Researcher: The target is an EF-hand domain-containing protein from Heterotrichida: MEENPQSSALDASPLSPNPEAKPLNAEEIAAFNDILVTYLTRHDTSRLEELFRLFDRNGNGTLSPLEIKTVMEQISGHGFSDDKLQNLLSIVDKNHDGQVDIREFISVMKRLTD

The starting antibody Fv, numbered sequentially along each chain, is: VH: QVQLQESGPGLVKPSETLSLTCTVSGGSISGILNLWGWIRQPPGKGLEWIGSIFSSGITIYNPSLKSRVTISVDTSKNQFSLKMNSMTAADTAVYYCARARLHFDFDPKPSISLLFDYWGQGTLVTVSS VL: QSALTQPPSVSGAPGQRVAISCTGSSAKIFRNTKIHWYQQLPRTAPKLLIYGSNKRPSGVPDRFSGSQSGTSASLVITGLQPEDEADYFCQSFVKSLPIFVFGTGTKVTVL

Structure prediction before any mutation:
Amino acid sequence: MEENPQSSALDASPLSPNPEAKPLNAEEIAAFNDILVTYLTRHDTSRLEELFRLFDRNGNGTLSPLEIKTVMEQISGHGFSDDKLQNLLSIVDKNHDGQVDIREFISVMKRLTD
Amino acid sequence: QVQLQESGPGLVKPSETLSLTCTVSGGSISGILNLWGWIRQPPGKGLEWIGSIFSSGITIYNPSLKSRVTISVDTSKNQFSLKMNSMTAADTAVYYCARARLHFDFDPKPSISLLFDYWGQGTLVTVSS
Amino acid sequence: QSALTQPPSVSGAPGQRVAISCTGSSAKIFRNTKIHWYQQLPRTAPKLLIYGSNKRPSGVPDRFSGSQSGTSASLVITGLQPEDEADYFCQSFVKSLPIFVFGTGTKVTVL
Repeated sequence: MEENPQSSALDASPLSPNPEAKPLNAEEIAAFNDILVTYLTRHDTSRLEELFRLFDRNGNGTLSPLEIKTVMEQISGHGFSDDKLQNLLSIVDKNHDGQVDIREFISVMKRLTD
Repeated sequence: QVQLQESGPGLVKPSETLSLTCTVSGGSISGILNLWGWIRQPPGKGLEWIGSIFSSGITIYNPSLKSRVTISVDTSKNQFSLKMNSMTAADTAVYYCARARLHFDFDPKPSISLLFDYWGQGTLVTVSS
Repeated sequence: QSALTQPPSVSGAPGQRVAISCTGSSAKIFRNTKIHWYQQLPRTAPKLLIYGSNKRPSGVPDRFSGSQSGTSASLVITGLQPEDEADYFCQSFVKSLPIFVFGTGTKVTVL
């Protein structure tokens, strides 16, 4: 069974939160749900940048693997394996810098609703 | 664990309105990425999706039924409901409520799908004079 | 009227292999999505059996497997058991509409 990176990061930290592992709060969860539901049911692409910012837990303008994993696990309610995450990054991270920029994110989201 | 239970009348007269309620327990109807659905099955026949509702109130309906179906949610009671107007004998079926959830998959390519992971036990609705 | 067609019935003796096809009327049914499968035992509600084309929820035996390619998906039962006698339905979510579509259903008979 694959290790949970969040568990490992917490073991190393003396109570300081990891910004990339910062969970969504109640307002962010409601916004995520509203944006995604509207996007899936009405094909509304106008709020995809807002959705990107919900994934961008440390606010640095790119999405790290840990930020993606943190949000996906919280939203889906179940574990998200490192193998699945690396497969996603190999498809989305076209410049291979280990980060996902907003253009890459929007491109993937638009393809998922085709 | 989430449980769903249908309630409502088992007998409806032709031309009248069916009204069913689904009570959700063991979880909140306001859950992230959850869709609450109604599916029916005429005796000896297959499954037909009727429609679904998000906790936000956004609905999607089977186009063949849309003109006579209304689905609503009451988050304070942890319930969602089905109304279907102008019932006929062809509407006799077992009616199920169910929870749909998102499934993200990345193998081999990214995909988004919806599936029904929890179902109620079903309630038979007979349309008869 | 269903966009997902299944054979009406398949049968096998205990221990044998049976396969159930699920065929879409167009490529759009399967585009950027995964097919899910439900088992409906006699006089019971459907239960999720396979999701994401090939994944088993906890408690589903490994004799059930699924695959998906092009406009077709398949559910395979190896080592057929008497308790596998049930109706089986595939399901898609067609995002472009949007709608849920169930397959026409397949009755599996254990001889």

Modeller: All structures and binding changes here are computational predictions, not observations.

Researcher: Is heavy-chain I58→F/F106→Y likely to harm binding?

Modeller: Yes, likely harmful, so the starting design remains the incumbent. I58 in CDR-H2 rests against target V37, and F106 in CDR-H3 against target M72, F80 and L88. Extra bulk or a hydroxyl may suit these hydrophobic sites poorly, but the variant cannot be placed reliably, so the cause is uncertain.

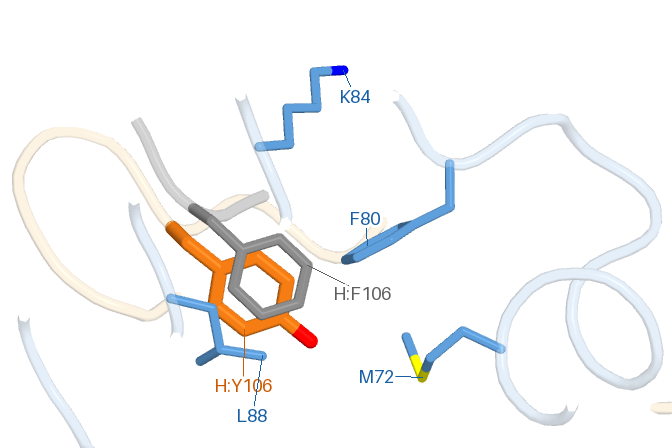
Heavy-chain F106→Y beside target M72, F80, K84 and L88, with the old side chain gray, the new one orange and target residues blue. These views use one predicted model apiece and draw its polar contacts as dashes; only those that persist from model to model count as bonds in the text.

Researcher: Would light-chain N32→R/S96→K compromise the hold on the target?

Modeller: Unlikely; the predicted hold tightens, and both are kept. In CDR-L1, N32 hydrogen-bonds to the backbone of target R111, whereas arginine forms a salt bridge with target D114. In CDR-L3, S96 only grazes target H43, while lysine reaches D114. Positive charge plausibly suits this acidic end of the target, though neither substitution is isolated.

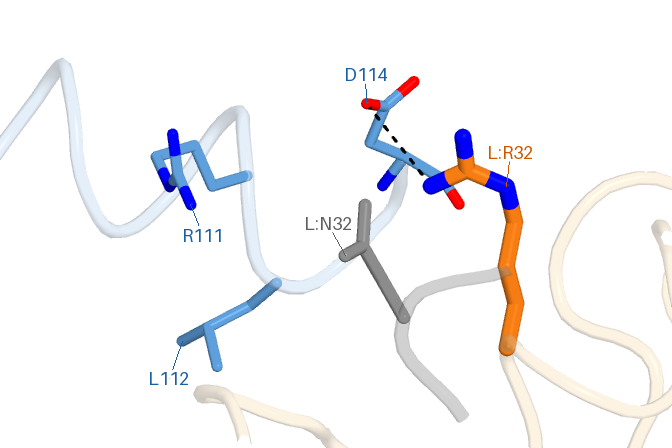
Light-chain N32→R with target R111, L112 and D114.

Researcher: With heavy-chain I60→L and light-chain K55→N, how would the binder fare?

Modeller: Likely better than the incumbent, which it replaces. Leucine keeps isoleucine's contact with target T41, and nearby heavy-chain F54 regains its own. Neither residue at light-chain 55, in CDR-L2, holds a steady contact. Removing a lysine that initially lay near target K84 might ease repulsion, but the contacts leave the gain largely unexplained.

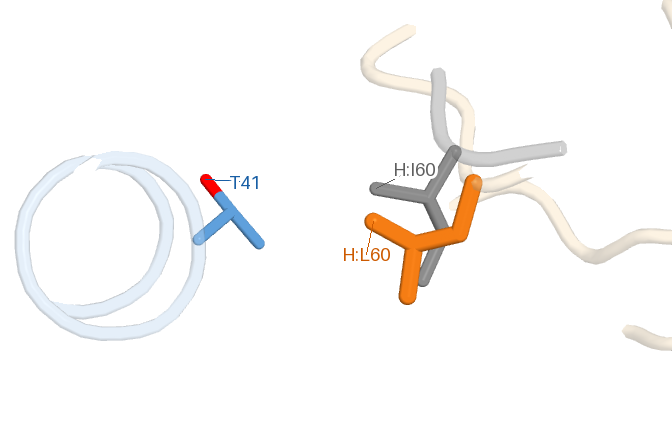
Heavy-chain I60→L with target T41.

Researcher: Does the variant with heavy-chain S111→R and light-chain K96→Y bind more or less avidly?

Modeller: Less avidly, by prediction, so both are dropped. Serine and arginine alike merely brush target L112 from CDR-H3. The tyrosine leaves target D114 for H43 and the T113 backbone, and light-chain R32 loses its salt bridge. Weaker charge pairing may outweigh the new contacts.

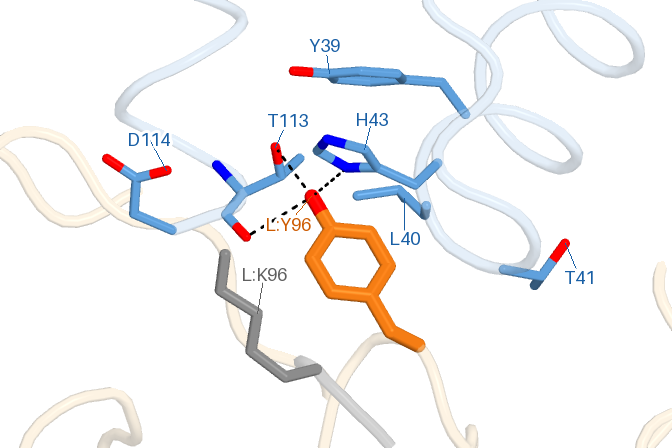
Light-chain K96→Y with target H43, T113 and D114.

Researcher: Is heavy-chain S56→T with light-chain K95→H likely to be harmful?

Modeller: No, likely beneficial, and both carry forward. In CDR-H2, threonine's extra methyl group may explain its closer contact with target V37. In CDR-L3, histidine retains lysine's contacts with target H43 and T113 but loses hydrogen bonds to the L112 and D114 backbones. Heavy-chain F104 gains contact with target L112 and a backbone hydrogen bond to target K84. Light-chain R32 loses its salt bridge here too, so that loss alone need not be decisive.

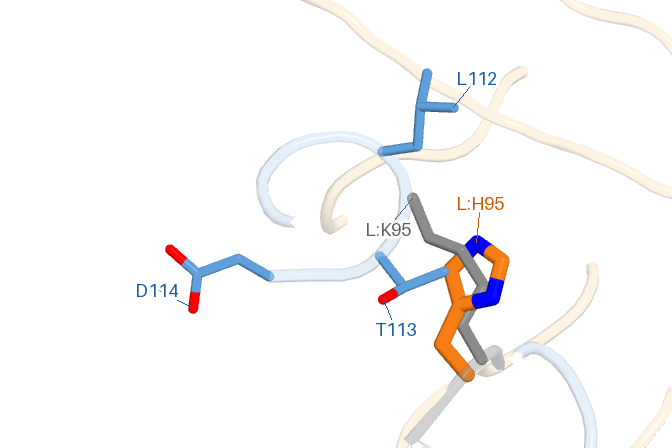
Light-chain K95→H with target L112, T113 and D114.

Researcher: Would light-chain P98→L weaken the hold?

Modeller: Unlikely; it probably stays about the same, and proline remains. This CDR-L3 proline skims target L40 and T41. Leucine settles against T41, but heavy-chain L60 loses that contact and heavy-chain F104 its hydrogen bond, so gains and losses may cancel.

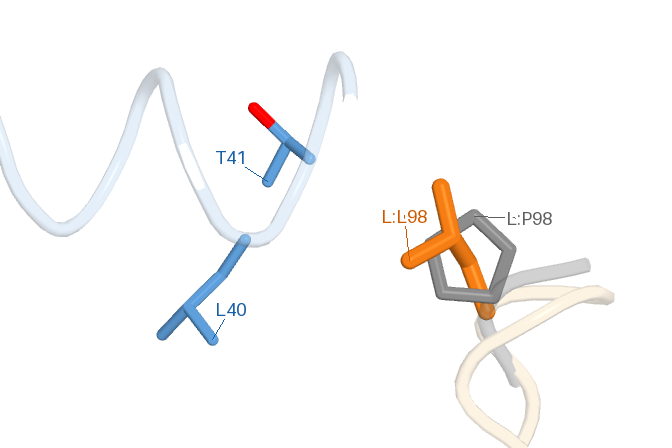
Light-chain P98→L with target L40 and T41.

Researcher: How would a binder carrying heavy-chain F106→L and light-chain R31→Y compare?

Modeller: Likely far worse, so the incumbent stands. F106 now spans target N87, L88 and I91, while leucine reaches only L88. In CDR-L1, tyrosine preserves arginine's contacts with target D114 but lacks its charge, and light-chain R32 slips off D114. Either the smaller hydrophobic surface or the lost charge could be responsible.

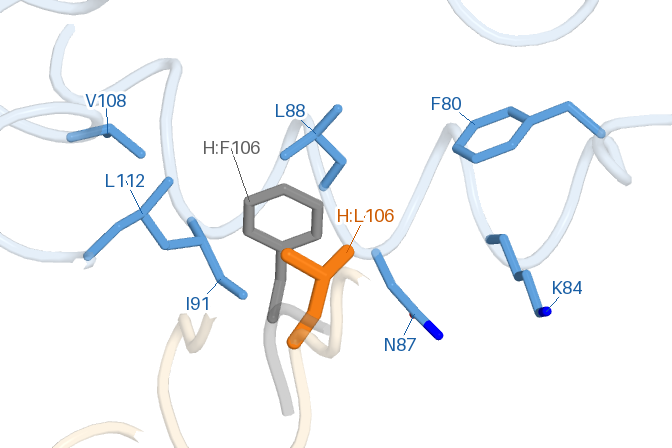
Heavy-chain F106→L with target N87, L88 and I91.

Researcher: Does heavy-chain S55→N bind more or less avidly than the incumbent?

Modeller: More avidly in the prediction, and it is adopted. The CDR-H2 serine hydrogen-bonds to target N33, which asparagine hardly reaches. However, the heavy-chain G31 backbone now bonds to N33, heavy-chain L33 meets target V37, and heavy-chain F104 meets target I75. Some other contacts fade, so I infer that the benefit comes indirectly, from the loops resettling.

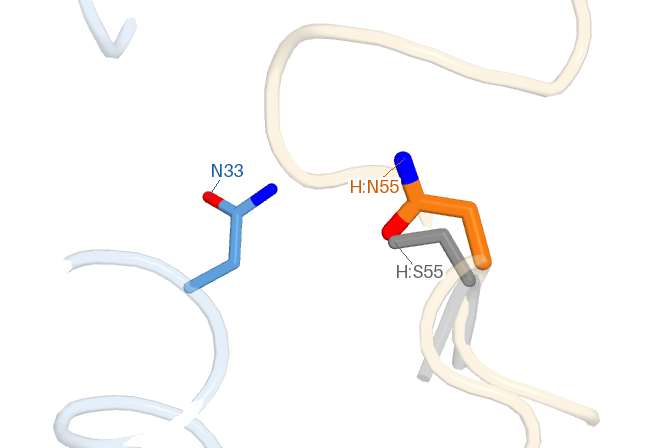
Heavy-chain S55→N with target N33.

Researcher: Is heavy-chain L60→S/D107→Y likely to hurt binding?

Modeller: Yes, it likely does, and neither is kept. Serine gives up leucine's contact with target T41, perhaps because it is too short. In CDR-H3, tyrosine lies against target N87 as aspartate does, but heavy-chain F106 loses N87. The contacts that heavy-chain G31 and L33 have just gained also disappear.

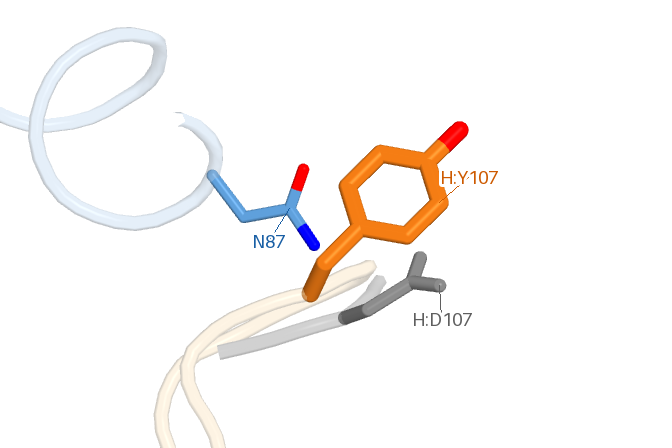
Heavy-chain D107→Y with target N87.

Researcher: Would heavy-chain H103→D compromise the hold?

Modeller: Unlikely; the hold probably tightens, making this the incumbent. The CDR-H3 histidine scarcely meets target K84, whereas aspartate forms a salt bridge with it. No other contact changes, so charge pairing is the likely reason.

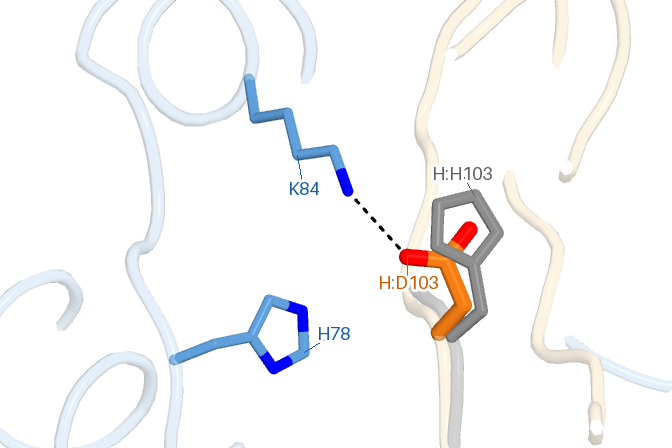
Heavy-chain H103→D with target H78 and K84.

Researcher: Were the binder to carry heavy-chain P110→D, how would it fare?

Modeller: Likely worse, so proline stays. It nestles among target I91, V108, R111 and L112, and aspartate trades all that for a salt bridge with R111. A charge pair seems poor compensation for leaving a largely hydrophobic patch, and CDR-H3 may also miss proline's rigidity.

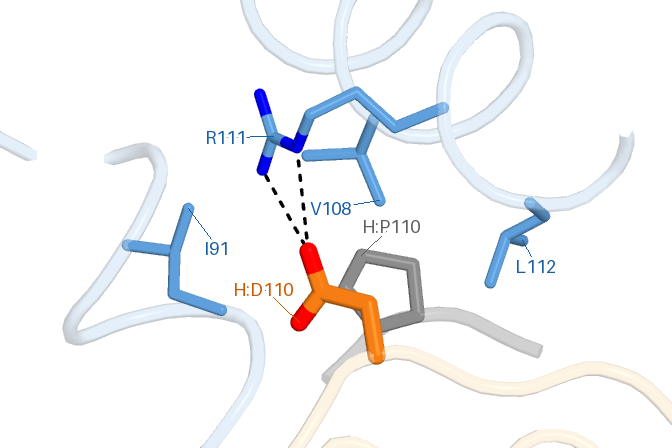
Heavy-chain P110→D with target I91, V108, R111 and L112.

Researcher: Is the heavy-chain T56→Y variant more or less avid?

Modeller: Less avid, as modelled, and it is set aside. Threonine now sits against target N33, while tyrosine only grazes target D34. Heavy-chain G31 loses its bond to N33, and heavy-chain L33 loses target V37. The ring may be too bulky to lie along this helix.

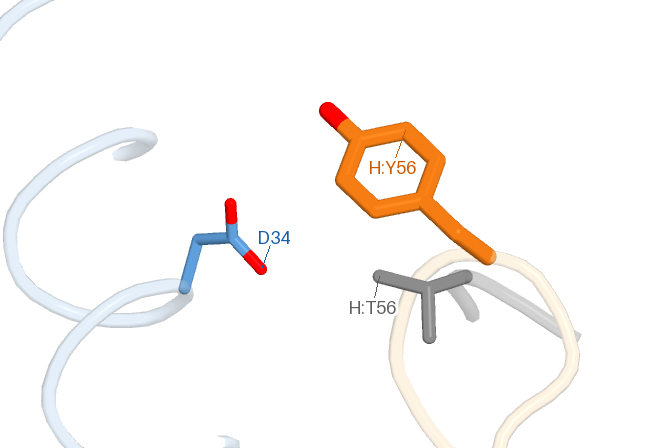
Heavy-chain T56→Y with target D34, the old binder laid onto the new pose.

Researcher: Is heavy-chain L33→G/F106→T likely to be harmful?

Modeller: Yes, likely very harmful, and the incumbent is unchanged. In CDR-H1, glycine keeps the backbone hydrogen bond to target N33 but has no side chain to cover N33, L36 and V37. Threonine retains only target L88 of phenylalanine's F80, N87, L88 and V108. The salt bridge from heavy-chain D103 also breaks. Lost hydrophobic contact probably matters, though the two sites' shares cannot be separated.

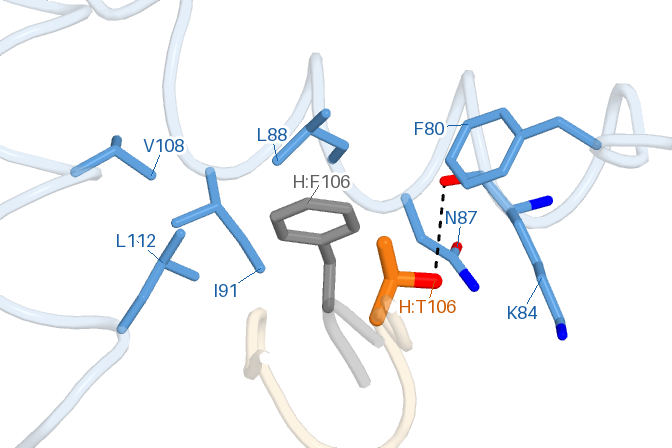
Heavy-chain F106→T with target F80, N87, L88 and V108.

Researcher: Would heavy-chain D103→R/P110→Y loosen the hold?

Modeller: Yes, the predicted hold is far weaker, so both are discarded. Arginine replaces the salt bridge to target K84 with a nearby like charge. Tyrosine keeps target V108 and L112 but loses I91 and R111, and heavy-chain F104 loses its contacts with K84 and L112. Repulsion and a poorer fit may both contribute.

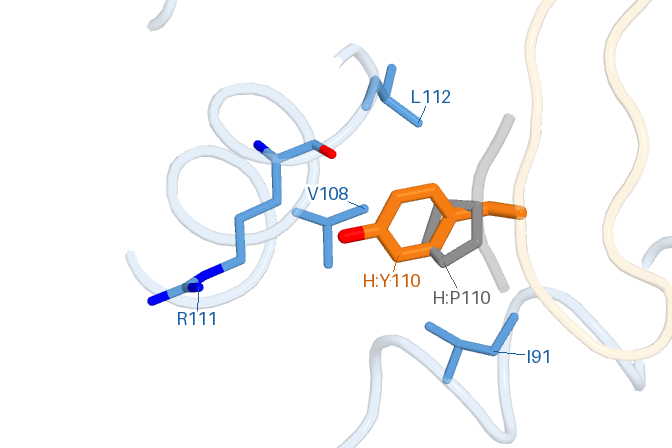
Heavy-chain P110→Y with target I91, V108, R111 and L112.

Researcher: Which design is best overall?

Modeller: The one from round ten, predicted to bind far better than the start, with a confidently modelled interface. It carries heavy-chain S55→N/S56→T/I60→L/H103→D and light-chain N32→R/K55→N/K95→H/S96→K.

Its sequence is: VH: QVQLQESGPGLVKPSETLSLTCTVSGGSISGILNLWGWIRQPPGKGLEWIGSIFNTGITLYNPSLKSRVTISVDTSKNQFSLKMNSMTAADTAVYYCARARLDFDFDPKPSISLLFDYWGQGTLVTVSS VL: QSALTQPPSVSGAPGQRVAISCTGSSAKIFRRTKIHWYQQLPRTAPKLLIYGSNNRPSGVPDRFSGSQSGTSASLVITGLQPEDEADYFCQSFVHKLPIFVFGTGTKVTVL

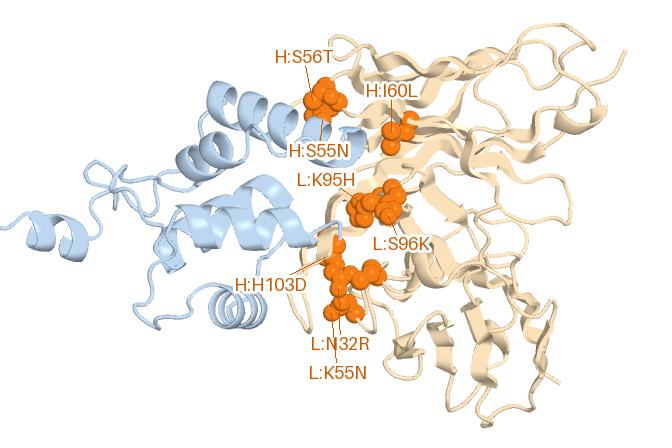
The whole final complex, with the target pale blue, the binder pale orange and side chains that differ from the start as orange spheres.

Researcher: What does this target want from a binder?

Modeller: The predictions favor hydrophobic contact with its helices, supported by matched charges. In CDR-H3, that means aromatic heavy-chain F104 against target M72 and L112, F106 against target F80, L88 and V108, compact P110 against target I91, V108 and L112, and I112 against target L40 and L112. Heavy-chain L33, F54 and I58 give nonpolar cover to the target helix bearing L36, V37 and T41, with modest polar side chains at heavy-chain 55 and 56 and leucine at 60.

The predictions also favor an acid at heavy-chain 103 opposite target K84 and, less certainly, basic light-chain residues at 31, 32 and 96 near target D114. They disfavor replacing heavy-chain P110 or putting a bulky ring at heavy-chain 56. On evidence from paired substitutions only, they also argue against shrinking heavy-chain L33 or L60, altering F106, and placing positive charge beside target K84.